Mutating a minibinder against a bacterial polymerase nucleotidyl transferase domain-containing protein

Target sequence: MKDKNEIITFLKAHKEEMQKKYGLRKIGVFGSYVRGDAKKDSDIDIAVEMNEEHIFRNFFALEQYLRENLKTNVDLGIESSIKPYVKKHILEEIIYV

Starting binder, 63 residues: SVKELINKILEIAKELEDPATIKMMEELYQEPEDSYTDQEVRPLKRLHRKEERELRRWRRRNQ

Modelled complex:
Amino acid sequence: MKDKNEIITFLKAHKEEMQKKYGLRKIGVFGSYVRGDAKKDSDIDIAVEMNEEHIFRNFFALEQYLRENLKTNVDLGIESSIKPYVKKHILEEIIYV
Amino acid sequence: SVKELINKILEIAKELEDPATIKMMEELYQEPEDSYTDQEVRPLKRLHRKEERELRRWRRRNQ
């Protein structure tokens, strides 16, 4: 199981690649992996903003890329679509890279 | 059909006011029905289940 620091290190090292390949604009980690209460079967919660071009293909290609490289299921969400009442809690703990 | 699945997701996304999912479904719908492969279908089915769960949570919260 990856820890928070391993996840952040990977995202920092590959951010430019993800920007170029998938239209990534912003990326952050939140949830149980950041809080330190992740279990063996917990998904890694990641929030992104992305360019609108080819967004379906790019979003799911990015999700698959992250799952393969982090060796854990990733729950990828687009930050601008997160409901305000949930977003407040996410913004309090999210770590952007 | 895949377009029927896209329309189901689109209707949920509209009720949830989820602009990213709306954009994804509108973009994908323009493809011919026979062009969809497992690369589209599998993430569509996952997204459908996720959107259904979010709709149930949203409706419970607003009851």
């Amino acid at each position: 199981m990856k820890d928070k620091n391993e996840i952040i290190t990977f995202l920092k090292a590959h951010k430019e690649e993800m920007q170029k390949k998938y239209g990534l604009r912003k990326i952050g980690v939140f949830g149980s992996y950041v809080r330190g209460d992740a279990k063996k079967d917990s998904d890694i919660d990641i929030a992104v903003e992305m360019n609108e071009e080819h967004i379906f293909r790019n979003f799911f290609a990015l999700e698959q890329y992250l799952r393969e490289n982090l060796k854990t299921n990733v729950d990828l969400g687009i930050e601008s679509s997160i409901k305000p009442y949930v977003k407040k809690h996410i913004l309090e703990e999210i770590i952007y890279v | 059909s895949v377009k029927e699945l896209i329309n189901k997701i689109l209707e949920i996304a509209k009720e949830l006011e989820d602009p990213a999912t709306i954009k994804m479904m509108e973009e994908l719908y323009q493809e011919p029905e026979d062009s969809y492969t497992d690369q589209e279908v599998r993430p569509l089915k996952r997204l459908h289940r996720k959107e259904e769960r979010e709709l149930r949570r949203w409706r419970r919260r607003n009851q």

The site on the target includes hydrophobic I55, F56, F59, F60 and I78. Around them lie the target's E52 to H54 loop, its charged R57, E63, R67 and D75, and its stretch from S80 to Y85. The binder meets this surface mainly with its second and third helices.

All structures and binding outcomes here are computed, not measured. Each mutant is made from the parent, the best design so far, and every mutation is in the binder.

1. Binder A20, in helix 2, rests against target I78 and forms a backbone hydrogen bond with target S81. Does A20L make the binder stick better? Result: No, predicted binding is worse. Leucine touches both residues, but that hydrogen bond disappears, as do those from binder L16 to target K83 and binder D18 to target S81. The extra bulk probably pushes this region apart.

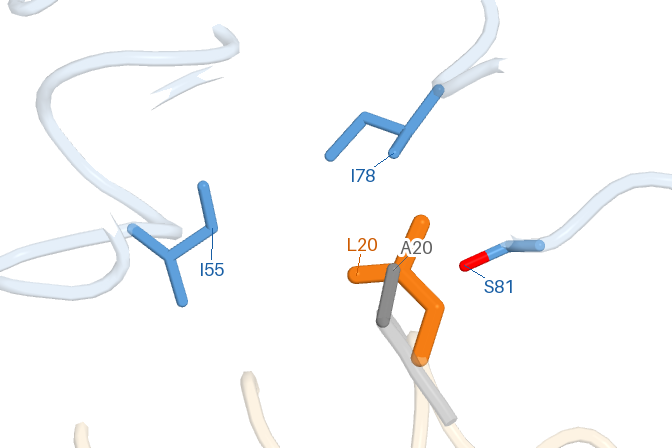
A20L beside target I55, I78 and S81, with the old side chain gray, the new one orange and target residues blue. These views use one predicted model apiece and draw its polar contacts as dashes; the description keeps to bonds found in a majority of the models.

2. Binder K23, in helix 2, forms a salt bridge with target E52. True or false: K23L weakens binding. Result: False; predicted binding barely shifts, and the parent stays. Leucine lies against target E52 and I55, so hydrophobic contact may offset the lost charge pair.

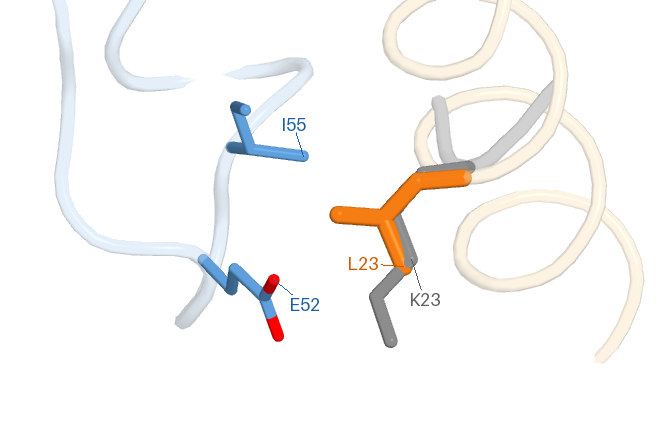
K23L with target E52 and I55.

3. Binder D18, in the loop before helix 2, hydrogen-bonds to target S81. Does D18R retain less affinity than the parent? Result: Yes, far less is predicted, and the binder cannot be placed reliably on the target. Long, positive arginine may be unable to replace aspartate as a compact hydrogen-bond acceptor.

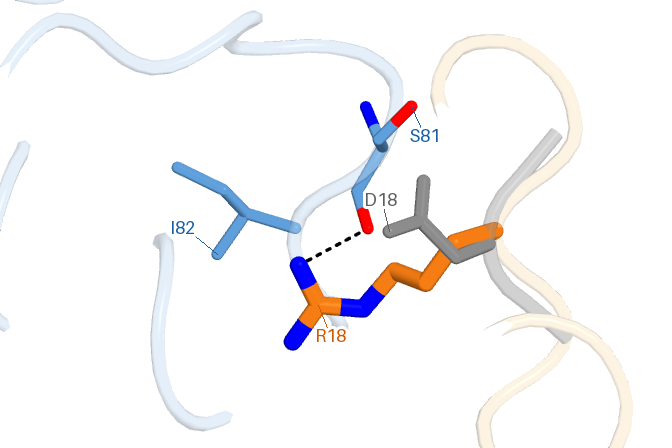
D18R with target S81 and I82.

4. In helix 2, binder M24 touches target I55, F56 and F59, and binder L28 touches target F56. In helix 3, binder R46 pairs with target E63 near the like-charged target R67. Is M24Y/L28V/R46Y a tighter or looser binder than the parent? Result: Much looser in the prediction, with no dependable bound arrangement. Disturbed hydrophobic packing and a lost salt bridge are both plausible causes, but no single mutation can be blamed.

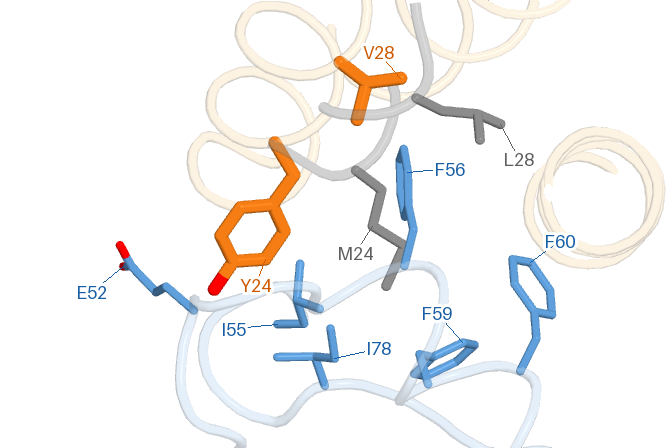
M24Y/L28V with target E52, I55, F56, F59, F60 and I78.

5. Binder E27, in helix 2, touches target H54 and hydrogen-bonds to the backbone of target H54 and I55. Is E27Y an improvement? Result: No, a predicted regression. Tyrosine only leans on target E52, suggesting that a ring is a poor substitute for those backbone bonds.

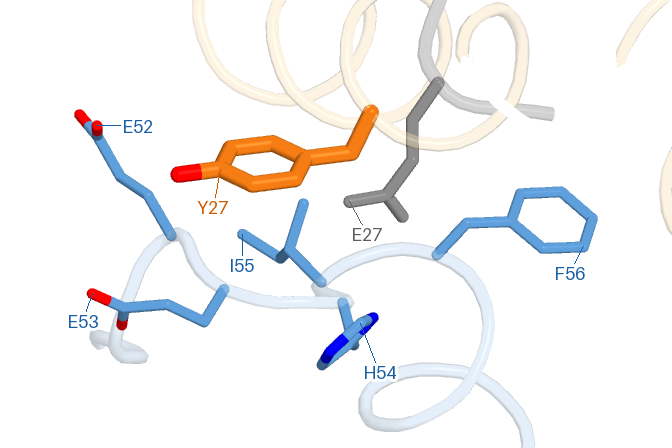
E27Y with target E52 through F56.

6. Binder K23 lies against target E52 and pairs with its charge. Does K23Q help the binder hold on? Result: No, modelled binding worsens. Glutamine touches target E52 and I55 and bonds to the backbone of the former, while binder P43 loses contact with target F56. Polar glutamine may compensate for the missing salt bridge less well than leucine does.

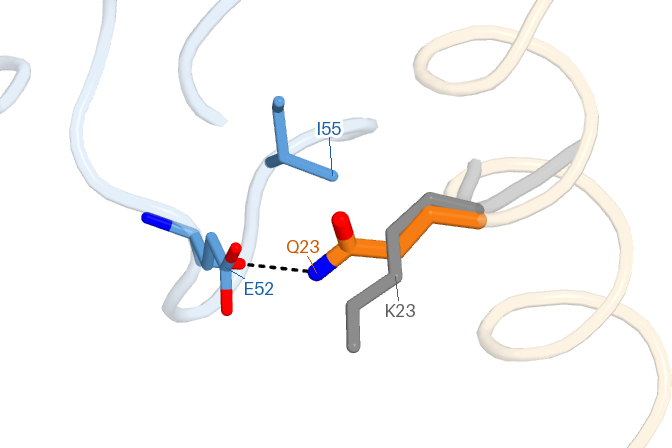
K23Q with target E52 and I55.

7. Binder P43, in helix 3, sits against target F56 and F60. True or false: P43N makes a weaker binder. Result: False, it is predicted to be stronger and becomes the parent. Asparagine touches only target F60, so the contacts do not explain the gain. Removing a proline may steady the helix.

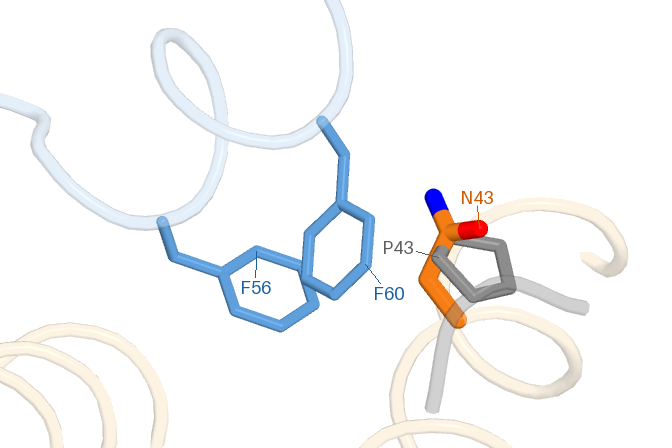
P43N with target F56 and F60.

8. In this parent, binder E27 bonds to the backbone of target H54. In helix 3, binder E40 touches target F56, and binder E54 hydrogen-bonds to target Y85. Does E27T/E40Y/E54R retain less affinity? Result: Yes, computed affinity falls steeply. Threonine makes no lasting contact, tyrosine stays on target F56, and arginine just grazes target G77, I78 and S81. Salt bridges form elsewhere, but binder M24 loses target F59 and binder M25 loses target F56. The lost packing and hydrogen bonds may outweigh the new charge pairs, though each mutation's share is unknown.

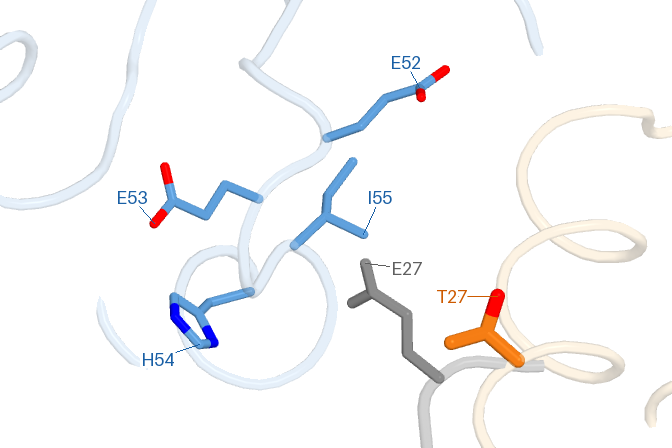
E27T with target E52 through I55.

9. Binder M24 nestles among target I55, F56 and F59. Is M24P tighter or looser than the parent? Result: Far looser by prediction, and no trustworthy complex emerges. Proline probably both distorts helix 2 and removes the reach needed to cover this hydrophobic patch.

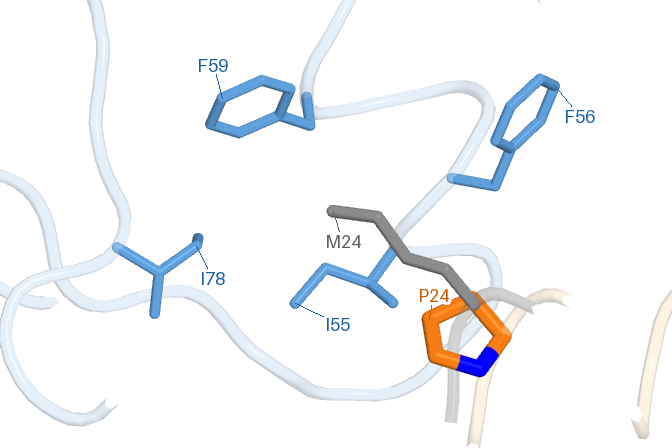
M24P with target I55, F56, F59 and I78.

10. Binder E40 touches only target F56 in this parent. Does E40D improve binding? Result: Yes, a predicted improvement, making P43N/E40D the parent. Aspartate keeps that contact and restores a salt bridge to target R57 that glutamate makes in the starting design. The shorter acid may hold its charge in a better position.

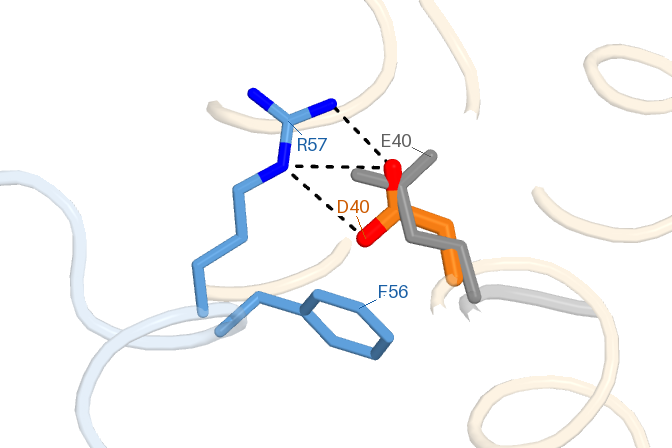
E40D with target F56 and R57.

11. Binder D18 still hydrogen-bonds to target S81. Does D18Y make the binder stick better? Result: No, binding is expected to be worse. Tyrosine trades that bond for contact with target K83, and binder R61 no longer rests on target Y85. Together with D18R, this suggests that a small acceptor suits the loop.

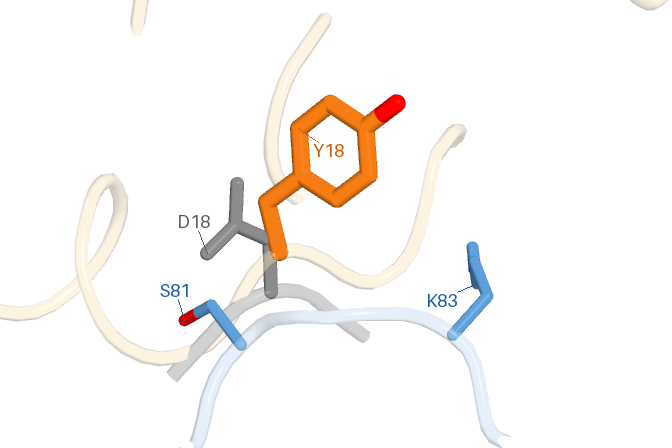
D18Y with target S81 and K83.

12. Binder K23 touches target E52, binder E27 bonds to the backbone of target H54 and I55, and binder D40 meets target F56 and R57. True or false: K23H/E27R/D40E weakens binding. Result: True, predicted binding is much weaker. Histidine and glutamate keep their predecessors' partners, and binder L16 gains contact with target K83, but arginine finds no stable partner. Losing the backbone bonds is a likely contributor, although this mutant does not isolate it.

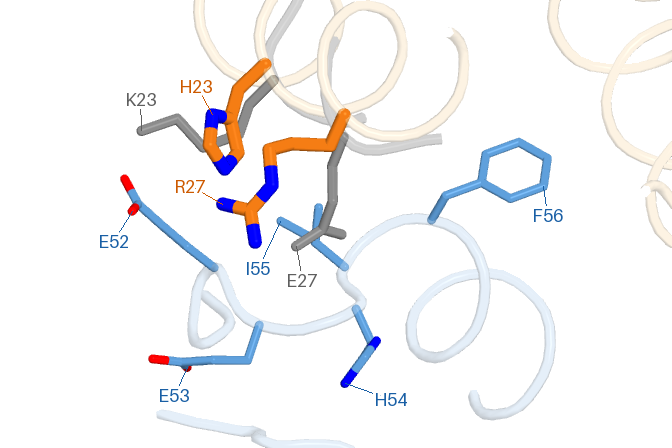
K23H/E27R with target E52 through F56.

13. Binder K23 rests on target E52, binder E27 holds the backbone of target H54 and I55, and binder W58, in helix 3, has no consistent target contact. Does K23L/E27Q/W58E retain less affinity? Result: No, it is predicted to hold more, and all three mutations join the parent. Leucine touches target E52 and I55, and glutamine bonds to the backbone of target E52, H54 and I55. Glutamate lies against target K83 and hydrogen-bonds to target Y85. An amide both donates and accepts hydrogen bonds, which may suit the target loop. K23L alone is about neutral in an earlier parent, hinting at the other two, but the credit cannot be divided.

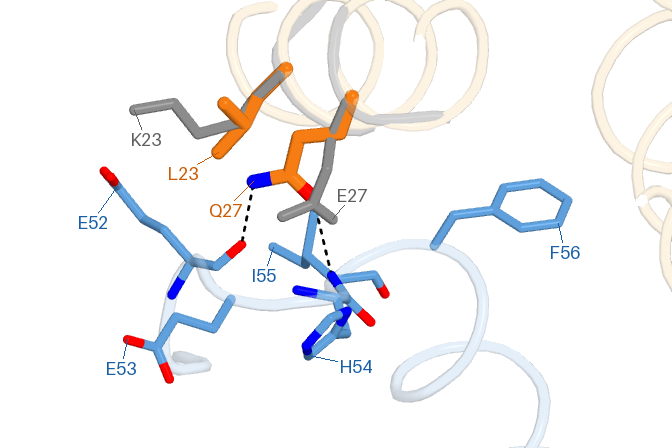
K23L/E27Q with target E52 through F56.

14. Binder N43 now touches target F56 and F60. Is N43D tighter or looser? Result: Neither; modelled affinity roughly matches the parent, which is kept. Aspartate touches the same rings. Binder P19, E31 and L47 gain contacts with target S81, R57 and F60, respectively, without evident benefit. Size may matter more than charge here.

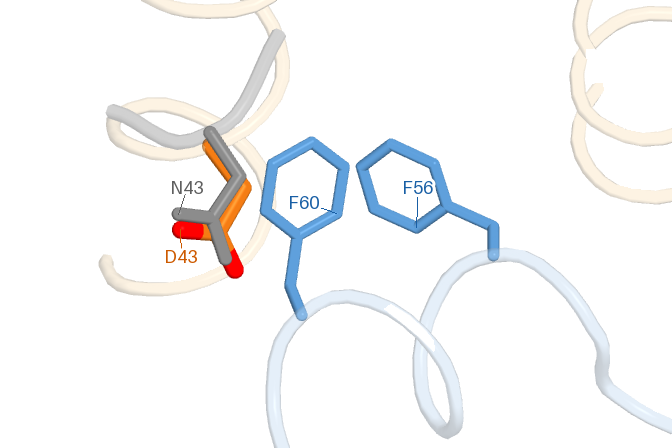
N43D with target F56 and F60.

15. Binder M25, in helix 2, lies against target F56. Is M25R an improvement? Result: No, a large predicted regression. Arginine makes no sustained contact with the target, probably because its charged tip favors water over the aromatic surface that methionine covers.

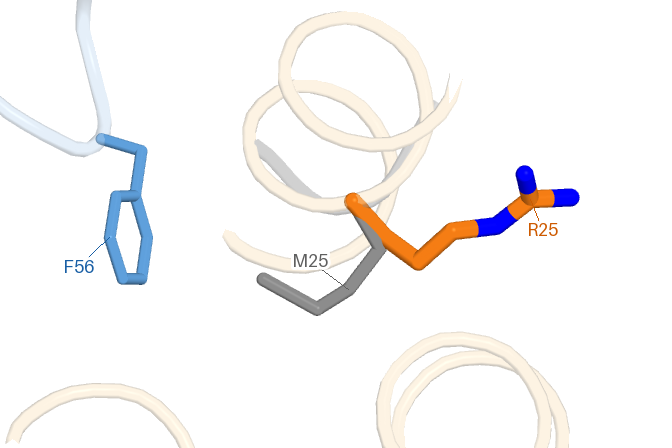
M25R with target F56.

16. Binder Q27 bonds to the backbone of target E52, H54 and I55, binder N43 touches target F56 and F60, and binder E58 meets target K83 and Y85. Does Q27E/N43W/E58W give a better grip? Result: No, predicted binding is far worse. Position 27 loses its bond to target E52, and position 58 disengages. Binder W43 touches target F56, F59 and F60 and bonds to target E63. Other contacts appear too, but binder D40 and L44 leave target F56. Crowding by tryptophan, the two reversions, or both may be responsible.

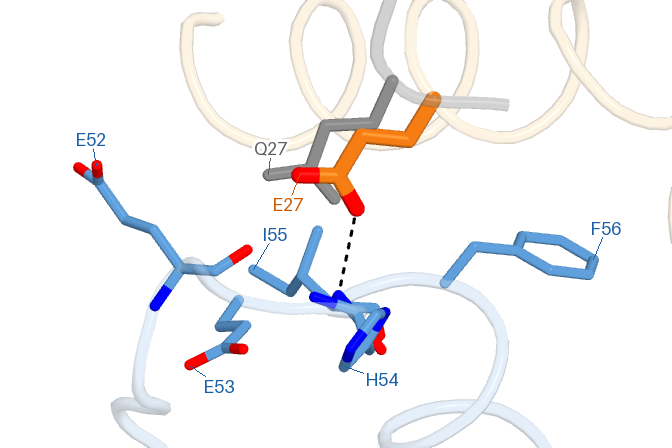
Q27E with target E52 through F56.

17. Binder E54 only brushes target K83 and Y85. True or false: E54Q makes a weaker binder. Result: False; computed binding hardly moves, and the parent stays. Glutamine brushes the same residues, while binder K50 gains a hydrogen bond to the backbone of target L76 and binder R61 loses one to target Y85. The charge at this marginal position seems to matter little.

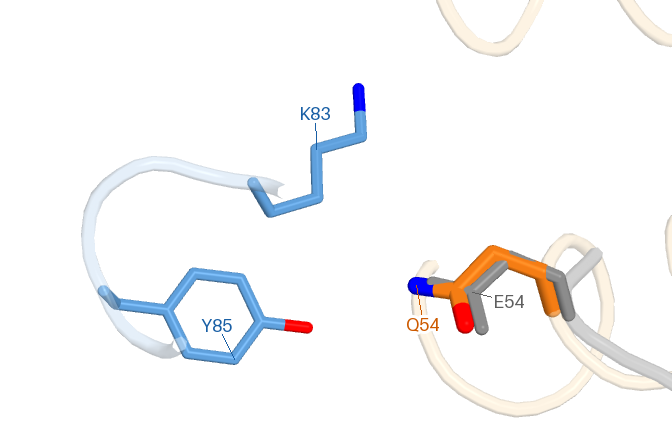
E54Q with target K83 and Y85.

The best design is mutant 13, which carries K23L/E27Q/E40D/P43N/W58E. Its interface is modelled with confidence, and it is predicted to bind far better than the starting design.

Final sequence: SVKELINKILEIAKELEDPATILMMEQLYQEPEDSYTDQDVRNLKRLHRKEERELRRERRRNQ

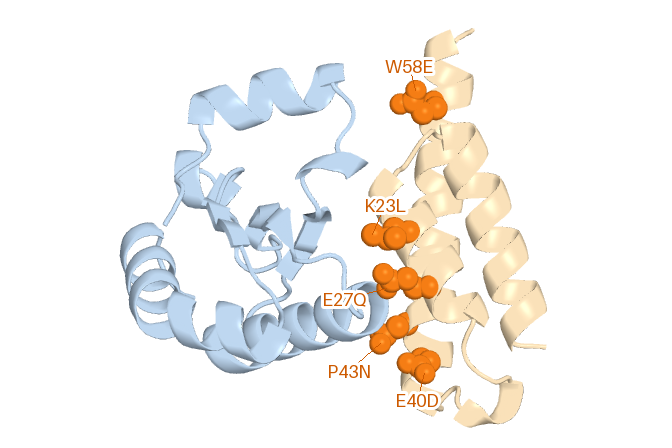
The whole final complex, with the target pale blue, the binder pale orange and side chains that differ from the start as orange spheres.

The predictions favor a binder that covers target F56 and its hydrophobic neighbors with nonpolar side chains, here binder M24, M25, L28, L44 and L47. Near target S81, they favor a small alanine at binder position 20 and a short acceptor at 18. Position 27 does best with a side chain that bonds to the target backbone around H54, with glutamine in the best combination alongside leucine at 23 and glutamate at 58. On helix 3, they favor aspartate at 40, facing target R57, and asparagine or aspartate at 43.

They argue against proline at binder positions 24 and 43, bulk at 18 and 20, glutamine at 23, arginine at 25 and tyrosine at 27. They also disfavor combinations that add contacts elsewhere while giving up packing around target F56.